Researcher: One lysine, held between two antibody aspartates, marks this site on the Microbotryum protein BQ5605_C007g04474.

The target is: MNAYIVAFKKPEDHPTATDDHISELSKRVEHQGGEIKHVYSSRTMRGFAATMPDALKDEFEANPAIKYVEPDGPVTTQ

The starting antibody Fv is: VH: EVKLHQSGAELVNPGASVKISCKAPGYTLTDALIEWVKQRPGHGLEWIGEIYPKEGYTNYNEKFKDKATFTADTSSNTAYMQLSSLTSDDSAVYYCAKSPKFYWGQGTTVTVSS VL: DIELTQSPSSMYASLGERVTITCKASQDIDGDINWFQQKPGKSPKTLIYHSHLLIDGVPSRFSGSGSGQDYSLIISSLEFEDMGIYYCLQDDKFPYTFGGGTKLELK

Computed backbone of the complex, before any changes:
Amino acid sequence: MNAYIVAFKKPEDHPTATDDHISELSKRVEHQGGEIKHVYSSRTMRGFAATMPDALKDEFEANPAIKYVEPDGPVTTQ
Amino acid sequence: EVKLHQSGAELVNPGASVKISCKAPGYTLTDALIEWVKQRPGHGLEWIGEIYPKEGYTNYNEKFKDKATFTADTSSNTAYMQLSSLTSDDSAVYYCAKSPKFYWGQGTTVTVSS
Amino acid sequence: DIELTQSPSSMYASLGERVTITCKASQDIDGDINWFQQKPGKSPKTLIYHSHLLIDGVPSRFSGSGSGQDYSLIISSLEFEDMGIYYCLQDDKFPYTFGGGTKLELK
């Protein structure tokens, strides 16, 4: 189990990136023994921070609704 | 690191079709989001579209929707792009790439004889 | 379609020099930019994804920055093997589009 930030694409540009899809993927994290630490729902960030197996992280990285997956750590944005 | 291998160069007649393959030894490519890209000398790079076989997802650049068809075969772990009704404008190097991060294949040169 | 304008279209630079290549999008692409290097006769090689994230195995002298419509690829100290053509690609909005390229040559 490692900590990751999962960011989603915007649904107006990528129809698969719905709020329901985000919810579905967060439930898969919990079903595999992961923990959702935070859910992001702002205009600038949609997704979640969670612990998950690396196999699930790799699966999420390939999903067309997902913008990126990165290790969870302090984020200093401009 | 993922290494993508594409089928070899093609010399074809106008009006014909060609099918380019893309595979990744040791990686389940049909679980991947796969991009297809065209490169012509002096014309740069053009995105043709993408396929995510796991969810039956395809999305084509409108410019190529009547030219290119993406498929994948789970039993051979291979992705394909078929180009139809070939003309000299279709002579190019074609790439597959695994997203995210665009891990590129070596390219497949298609030459349409004049 | 989103247009990506790369600048310069070509440049000469010396070993050890800091090199900056820019990519300007015709609209906000929310950091969804990728940078590739292509050498003659070879396929592109990805250097940077999501504007600033370095691909594993790419030298740390490469970095990316920017936001909104304005993005840059930076080589902090040019090496001989860094010669080639550099492309940007936006993957924010369909269709995905490439910049026209920047040819980097040794001075």

Modeller: None of these binders has been made or assayed; structures and outcomes alike are computed. Numbering is sequential along each chain. HC and LC mark the binder's heavy and light chains; unmarked residues are the target's.

Researcher: HC Glu55, in CDR-H2, hydrogen-bonds to Asn63. Does HC Glu55→Thr strengthen or weaken the complex?

Modeller: It greatly weakens the predicted complex. No reliable pose emerges, and the hydrogen bond alone may not explain why.

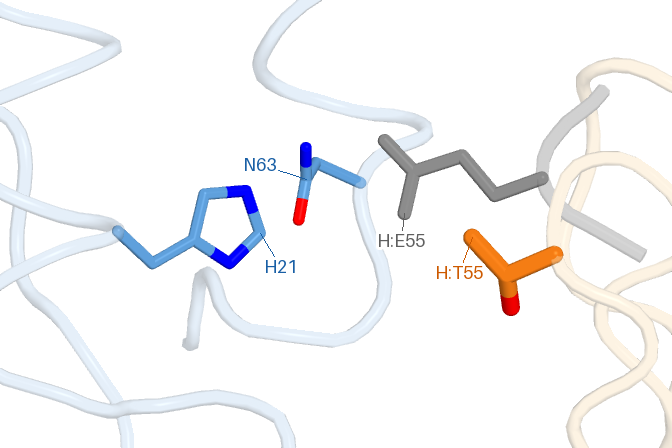
HC Glu55→Thr near His21 and Asn63, with the old side chain gray, the new orange and target residues blue. Dashes in these pictures mark polar contacts in a single prediction; the discussion ignores those that don't recur across predictions.

Researcher: LC Asp32 (CDR-L1) salt-bridges Lys67, and LC His50 (CDR-L2) rests against Lys67 and Tyr68. Does LC Asp32→His + LC His50→Leu disrupt association?

Modeller: Yes, severely, the prediction says. Placement becomes uncertain, perhaps because Lys67 loses an acidic partner.

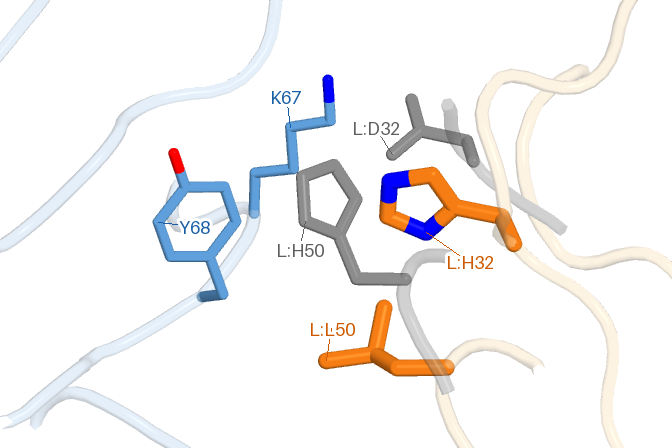
LC Asp32→His + LC His50→Leu near Lys67 and Tyr68.

Researcher: HC Pro100, in CDR-H3, lies against Glu61. After HC Pro100→Glu, does binding go down?

Modeller: Yes, predicted binding falls steeply, with no dependable pose. The two glutamates may repel.

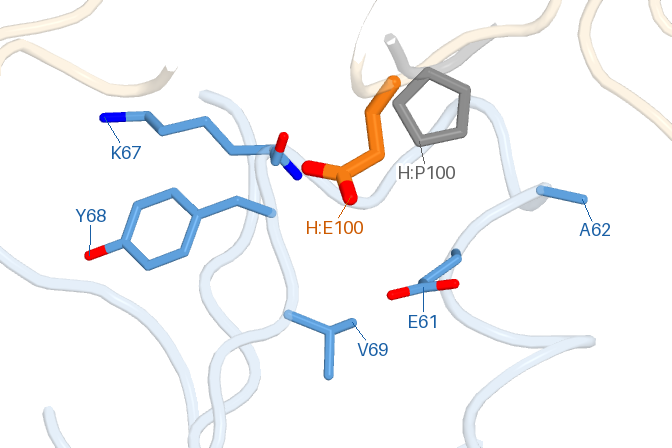
HC Pro100→Glu near Glu61 and Tyr68.

Researcher: At those same Asn63 and Glu61 contacts, does HC Glu55→Leu + HC Pro100→Ile bind more tightly or loosely than the start?

Modeller: More tightly, as modelled, and it becomes the running best. HC Leu55 has no stable contact, but HC Ile100 touches Glu61 and Tyr68 and bonds backbone to backbone with Glu61. HC Leu33 and LC Tyr49 also gain hydrogen bonds. Replacing proline frees a backbone NH, which may help, though neither edit is isolated.

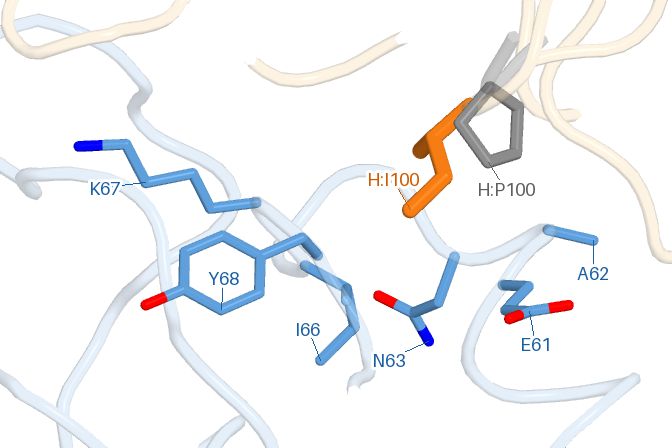
HC Pro100→Ile near Glu61 and Tyr68.

Researcher: HC Ile100 holds those contacts, while LC Asp91, in CDR-L3, grazes His14. Does HC Ile100→Lys + LC Asp91→Ser strengthen or weaken the complex?

Modeller: It strengthens the computed complex greatly, and both edits stay. LC Ser91 hydrogen-bonds to Lys9 and, through backbone, His14. HC Lys100 meets Pro64 and, despite their shared charge, Lys9. The added bonds and packing plausibly outweigh that repulsion.

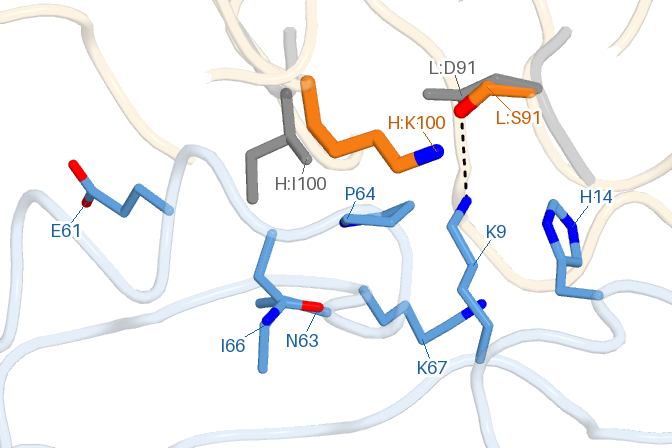
HC Ile100→Lys + LC Asp91→Ser near Lys9, His14 and Pro64.

Researcher: In CDR-H3, HC Ser99 touches Ala62 and HC Lys101 salt-bridges Glu61. Does HC Ser99→His + HC Lys101→Tyr disrupt association?

Modeller: Yes, predicted association suffers badly. HC His99 finds no lasting partner, and HC Tyr101 hydrogen-bonds to Glu61, probably a poor substitute for the charge pair.

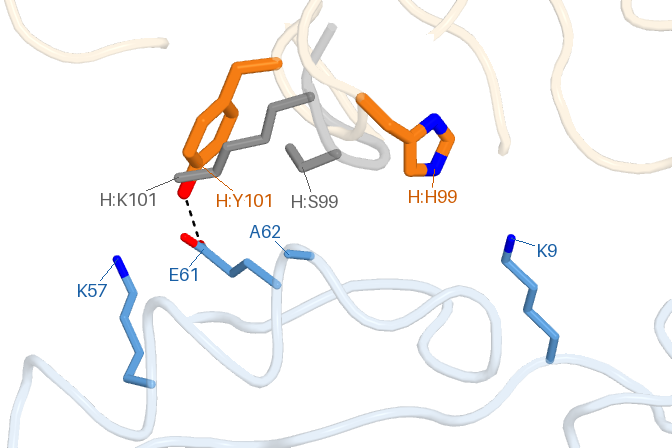
HC Ser99→His + HC Lys101→Tyr near Glu61 and Ala62.

Researcher: LC Asp32 now bridges Lys9 and Lys67, and HC Ser99 still meets Ala62. After HC Ser99→Ala + LC Asp32→Leu, does binding drop?

Modeller: Yes, a large drop is predicted. The pose shifts and HC Ala99 disengages. LC Leu32 lies against Lys67 and Tyr68 but cannot balance either lysine's charge, a likely cost.

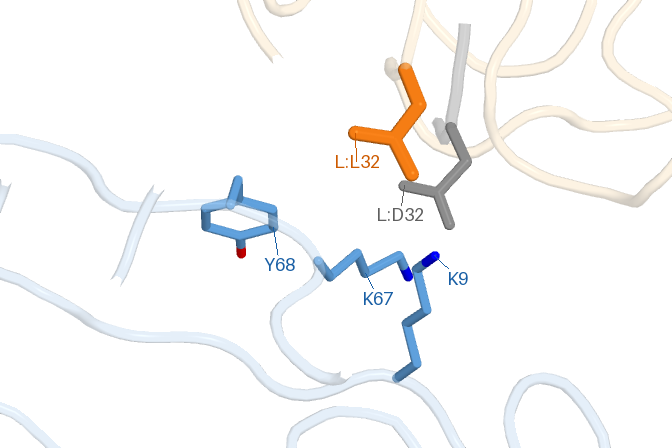
LC Asp32→Leu near Lys9, Lys67 and Tyr68.

Researcher: At that Ala62 contact, does HC Ser99→Gly alone bind more tightly or loosely than the running best?

Modeller: More tightly, by prediction, so it carries forward. HC Gly99 only brushes Glu61 and Ala62, but HC Lys100 gains a backbone bond with Glu61. Glycine's flexibility may let the loop settle.

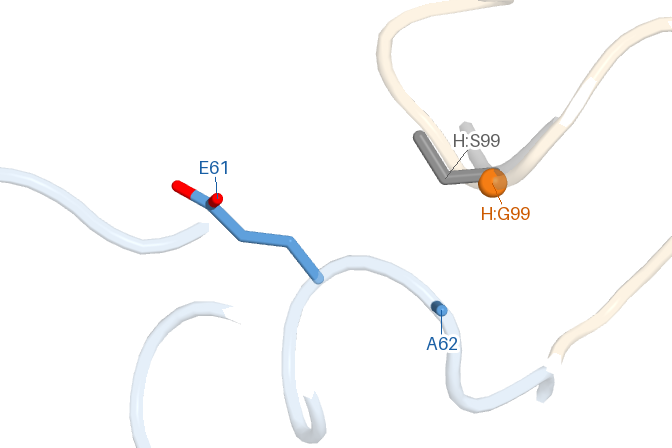
HC Ser99→Gly near Glu61 and Ala62.

Researcher: Framework residue LC Tyr49 touches Tyr68 and bonds to Val69's backbone. Changing it with that glycine, does HC Gly99→Arg + LC Tyr49→Leu strengthen or weaken the complex?

Modeller: It weakens the modelled complex sharply. LC Leu49 loses both contacts, and HC Arg99 approaches the positive Lys9. Either could hurt.

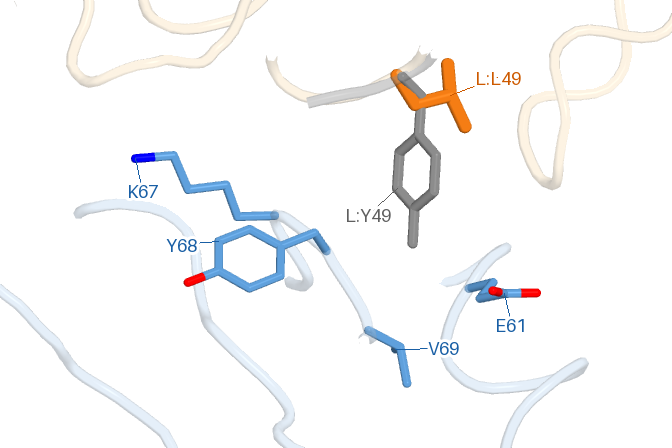
LC Tyr49→Leu near Tyr68 and Val69.

Researcher: HC Lys100 bonds to the backbones of Glu61, Pro64 and Ile66, and LC Ser91 to Lys9 and His14. Does HC Lys100→Asp + LC Ser91→Lys disrupt association?

Modeller: Yes, weaker association is expected. HC Asp100 keeps only the Glu61 bond, and LC Lys91 puts positive charge beside Lys9. Both plausibly contribute.

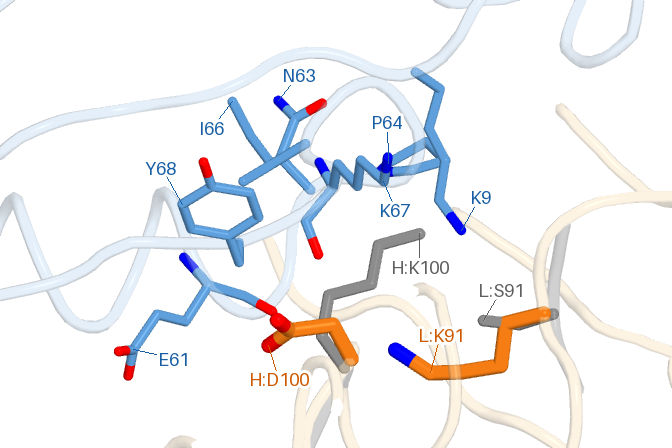
HC Lys100→Asp + LC Ser91→Lys near Lys9, Glu61 and Pro64.

Researcher: LC Phe94 (CDR-L3) leans on His14, and LC Asp32 pairs with two lysines. After LC Asp32→Asn + LC Phe94→Tyr, does binding fall?

Modeller: Yes, computed binding falls a long way. LC Tyr94 adds a hydrogen bond to His14, while LC Asn32 touches Lys67 without either salt bridge. Similar shape apparently cannot replace charge.

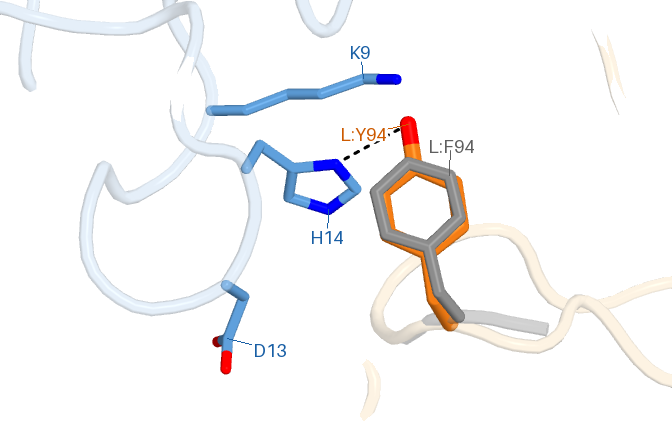
LC Phe94→Tyr near Lys9, Asp13 and His14.

Researcher: HC Asp31 (CDR-H1) skims Ala62, and LC Asp30 (CDR-L1) salt-bridges Lys67. Does the HC Asp31→Ile + LC Asp30→Leu mutant bind more tightly or loosely?

Modeller: Far more loosely, as predicted. HC Ile31 makes no firm contact, and LC Leu30 retains only a backbone bond to Lys67. Lost charge pairing is again a likely cause.

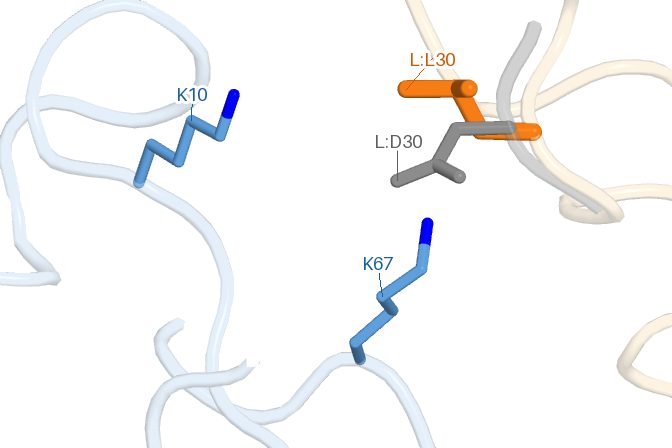
LC Asp30→Leu near Lys10 and Lys67.

Researcher: HC Leu55 hardly reaches His21, while LC Asp32 holds its lysines. Does HC Leu55→Ser + LC Asp32→Trp strengthen or weaken the complex?

Modeller: The predicted complex is much weaker, without a trustworthy pose. A bulky neutral ring probably suits those lysines poorly.

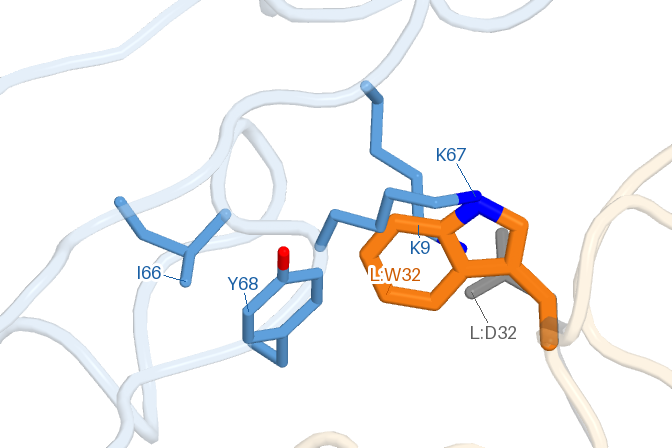
LC Asp32→Trp, laid onto the earlier pose, near Lys9 and Lys67.

Researcher: LC Lys93, in CDR-L3, salt-bridges Asp13 but sits near Lys10. Does LC Lys93→Leu disrupt association?

Modeller: Yes, modelled association declines. Leucine still touches Asp13, suggesting that the salt bridge is worth more than relief from Lys10's repulsion.

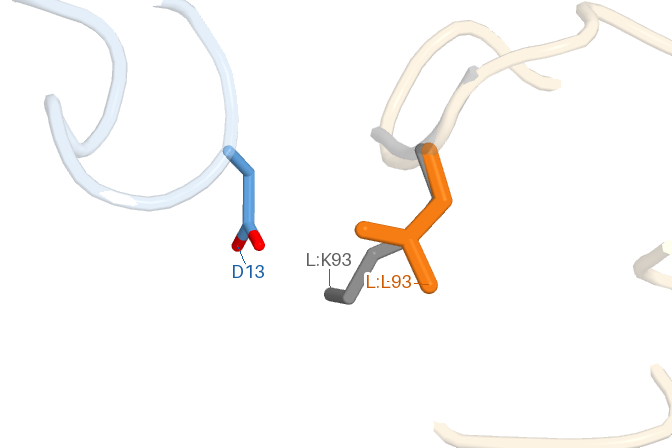
LC Lys93→Leu near Asp13.

Researcher: HC Lys54 (CDR-H2) sits near Arg28, and HC Lys100 grips the target's backbone. After HC Lys54→Glu + HC Lys100→Pro, does binding go down?

Modeller: Yes, steeply in the prediction. HC Glu54 finds no steady partner, and HC Pro100 merely rests on Glu61. Proline cannot donate hydrogen bonds, which probably matters here.

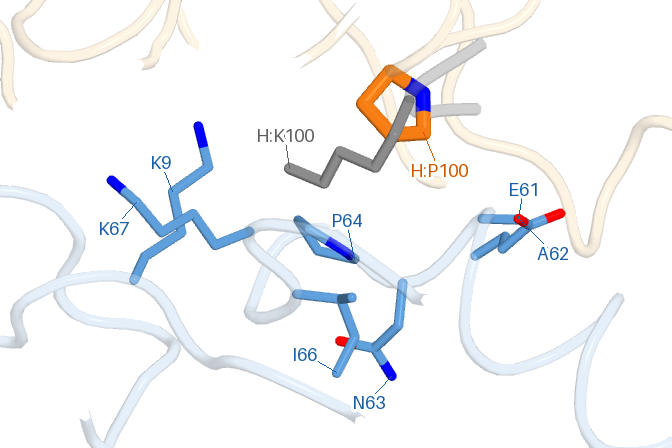
HC Lys100→Pro near Glu61, Pro64 and Ile66.

Researcher: HC Tyr52 (CDR-H2) bonds to Asn63 and covers Pro64; LC Phe94 meets His14. Does HC Tyr52→Arg + LC Phe94→Met bind more tightly or loosely?

Modeller: Far more loosely, as computed. In a different pose, HC Arg52 reaches Tyr68 and salt-bridges Glu70, while LC Met94 disengages. The two rings may help set the binder's orientation.

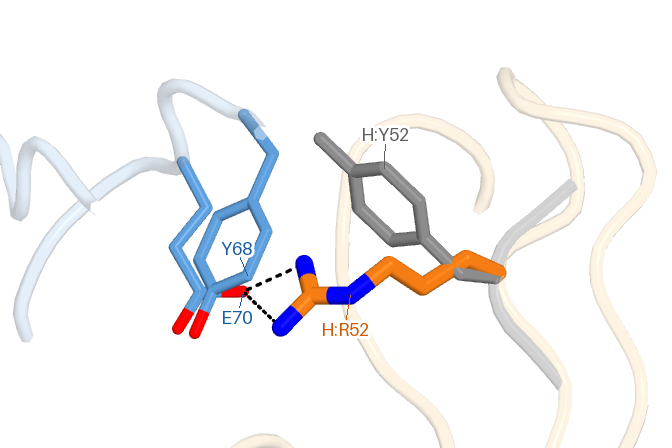
HC Tyr52→Arg near Tyr68 and Glu70, with the old binder laid onto the new pose.

Researcher: Returning to the backbone grip and the two-lysine bridge, does HC Lys100→Arg + LC Asp32→Arg strengthen or weaken the complex?

Modeller: It is expected to weaken it greatly. No pose is convincing; Lys9 and Lys67 may repel an arginine replacing their acidic partner.

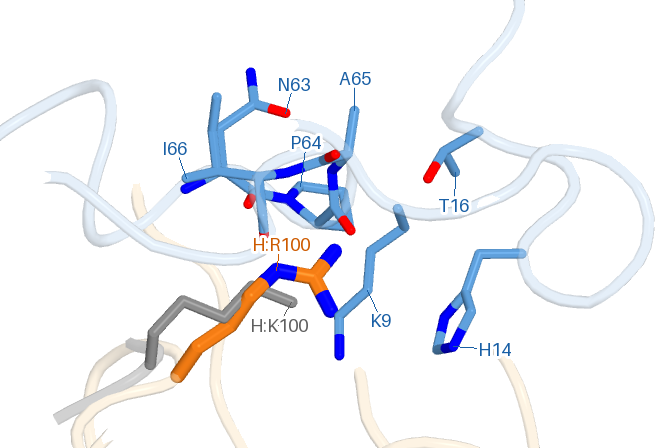
HC Lys100→Arg, laid onto the earlier pose, near Lys9 and Pro64.

Researcher: HC Tyr52 contacts Asn63 and Pro64, and LC Ser91 contacts Lys9 and His14. Does HC Tyr52→Asp + LC Ser91→Asn disrupt association?

Modeller: Yes, predicted association is much poorer. The pose shifts, HC Asp52 bonds to His14, and LC Asn91 has no stable partner. Lost ring packing and hydrogen bonds could both contribute.

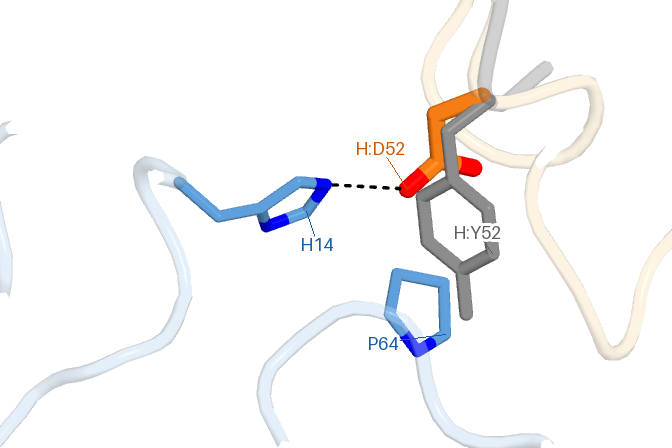
HC Tyr52→Asp near His14 and Pro64, with the old binder laid onto the new pose.

Researcher: Which mutant is best overall?

Modeller: HC Glu55→Leu + HC Ser99→Gly + HC Pro100→Lys + LC Asp91→Ser, with a confidently modelled interface and far better predicted binding than the start.

Its sequence is: VH: EVKLHQSGAELVNPGASVKISCKAPGYTLTDALIEWVKQRPGHGLEWIGEIYPKLGYTNYNEKFKDKATFTADTSSNTAYMQLSSLTSDDSAVYYCAKGKKFYWGQGTTVTVSS VL: DIELTQSPSSMYASLGERVTITCKASQDIDGDINWFQQKPGKSPKTLIYHSHLLIDGVPSRFSGSGSGQDYSLIISSLEFEDMGIYYCLQSDKFPYTFGGGTKLELK

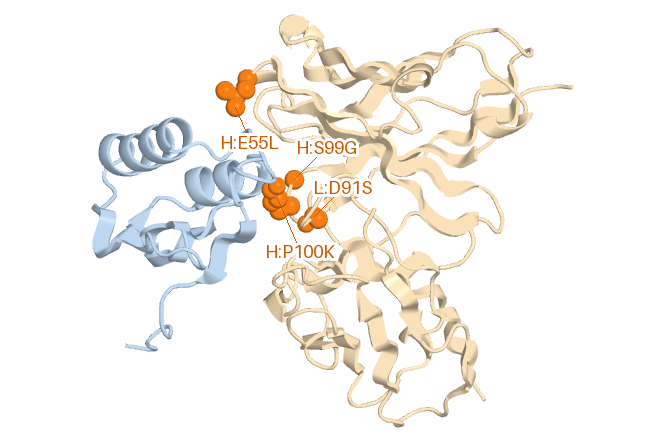
The final complex, target pale blue and binder pale orange, with changed side chains as orange spheres.

Researcher: What does this target want from a binder?

Modeller: The predictions favor acids at LC 30 and 32 for Lys67 and Lys9, serine at LC 91, and lysines at LC 93 and HC 101 for Asp13 and Glu61. In CDR-H3, they favor glycine at HC 99 beside a lysine at HC 100 that bonds to the target's backbone. Aromatic rings at HC 52, LC 49 and LC 94 cover Pro64, Tyr68 and His14 respectively.

Many of these preferences rest on paired edits, so individual contributions are uncertain. The predictions argue against removing those salt bridges or rings, and against bulk at HC 99, proline or acids at HC 100, and threonine at HC 55.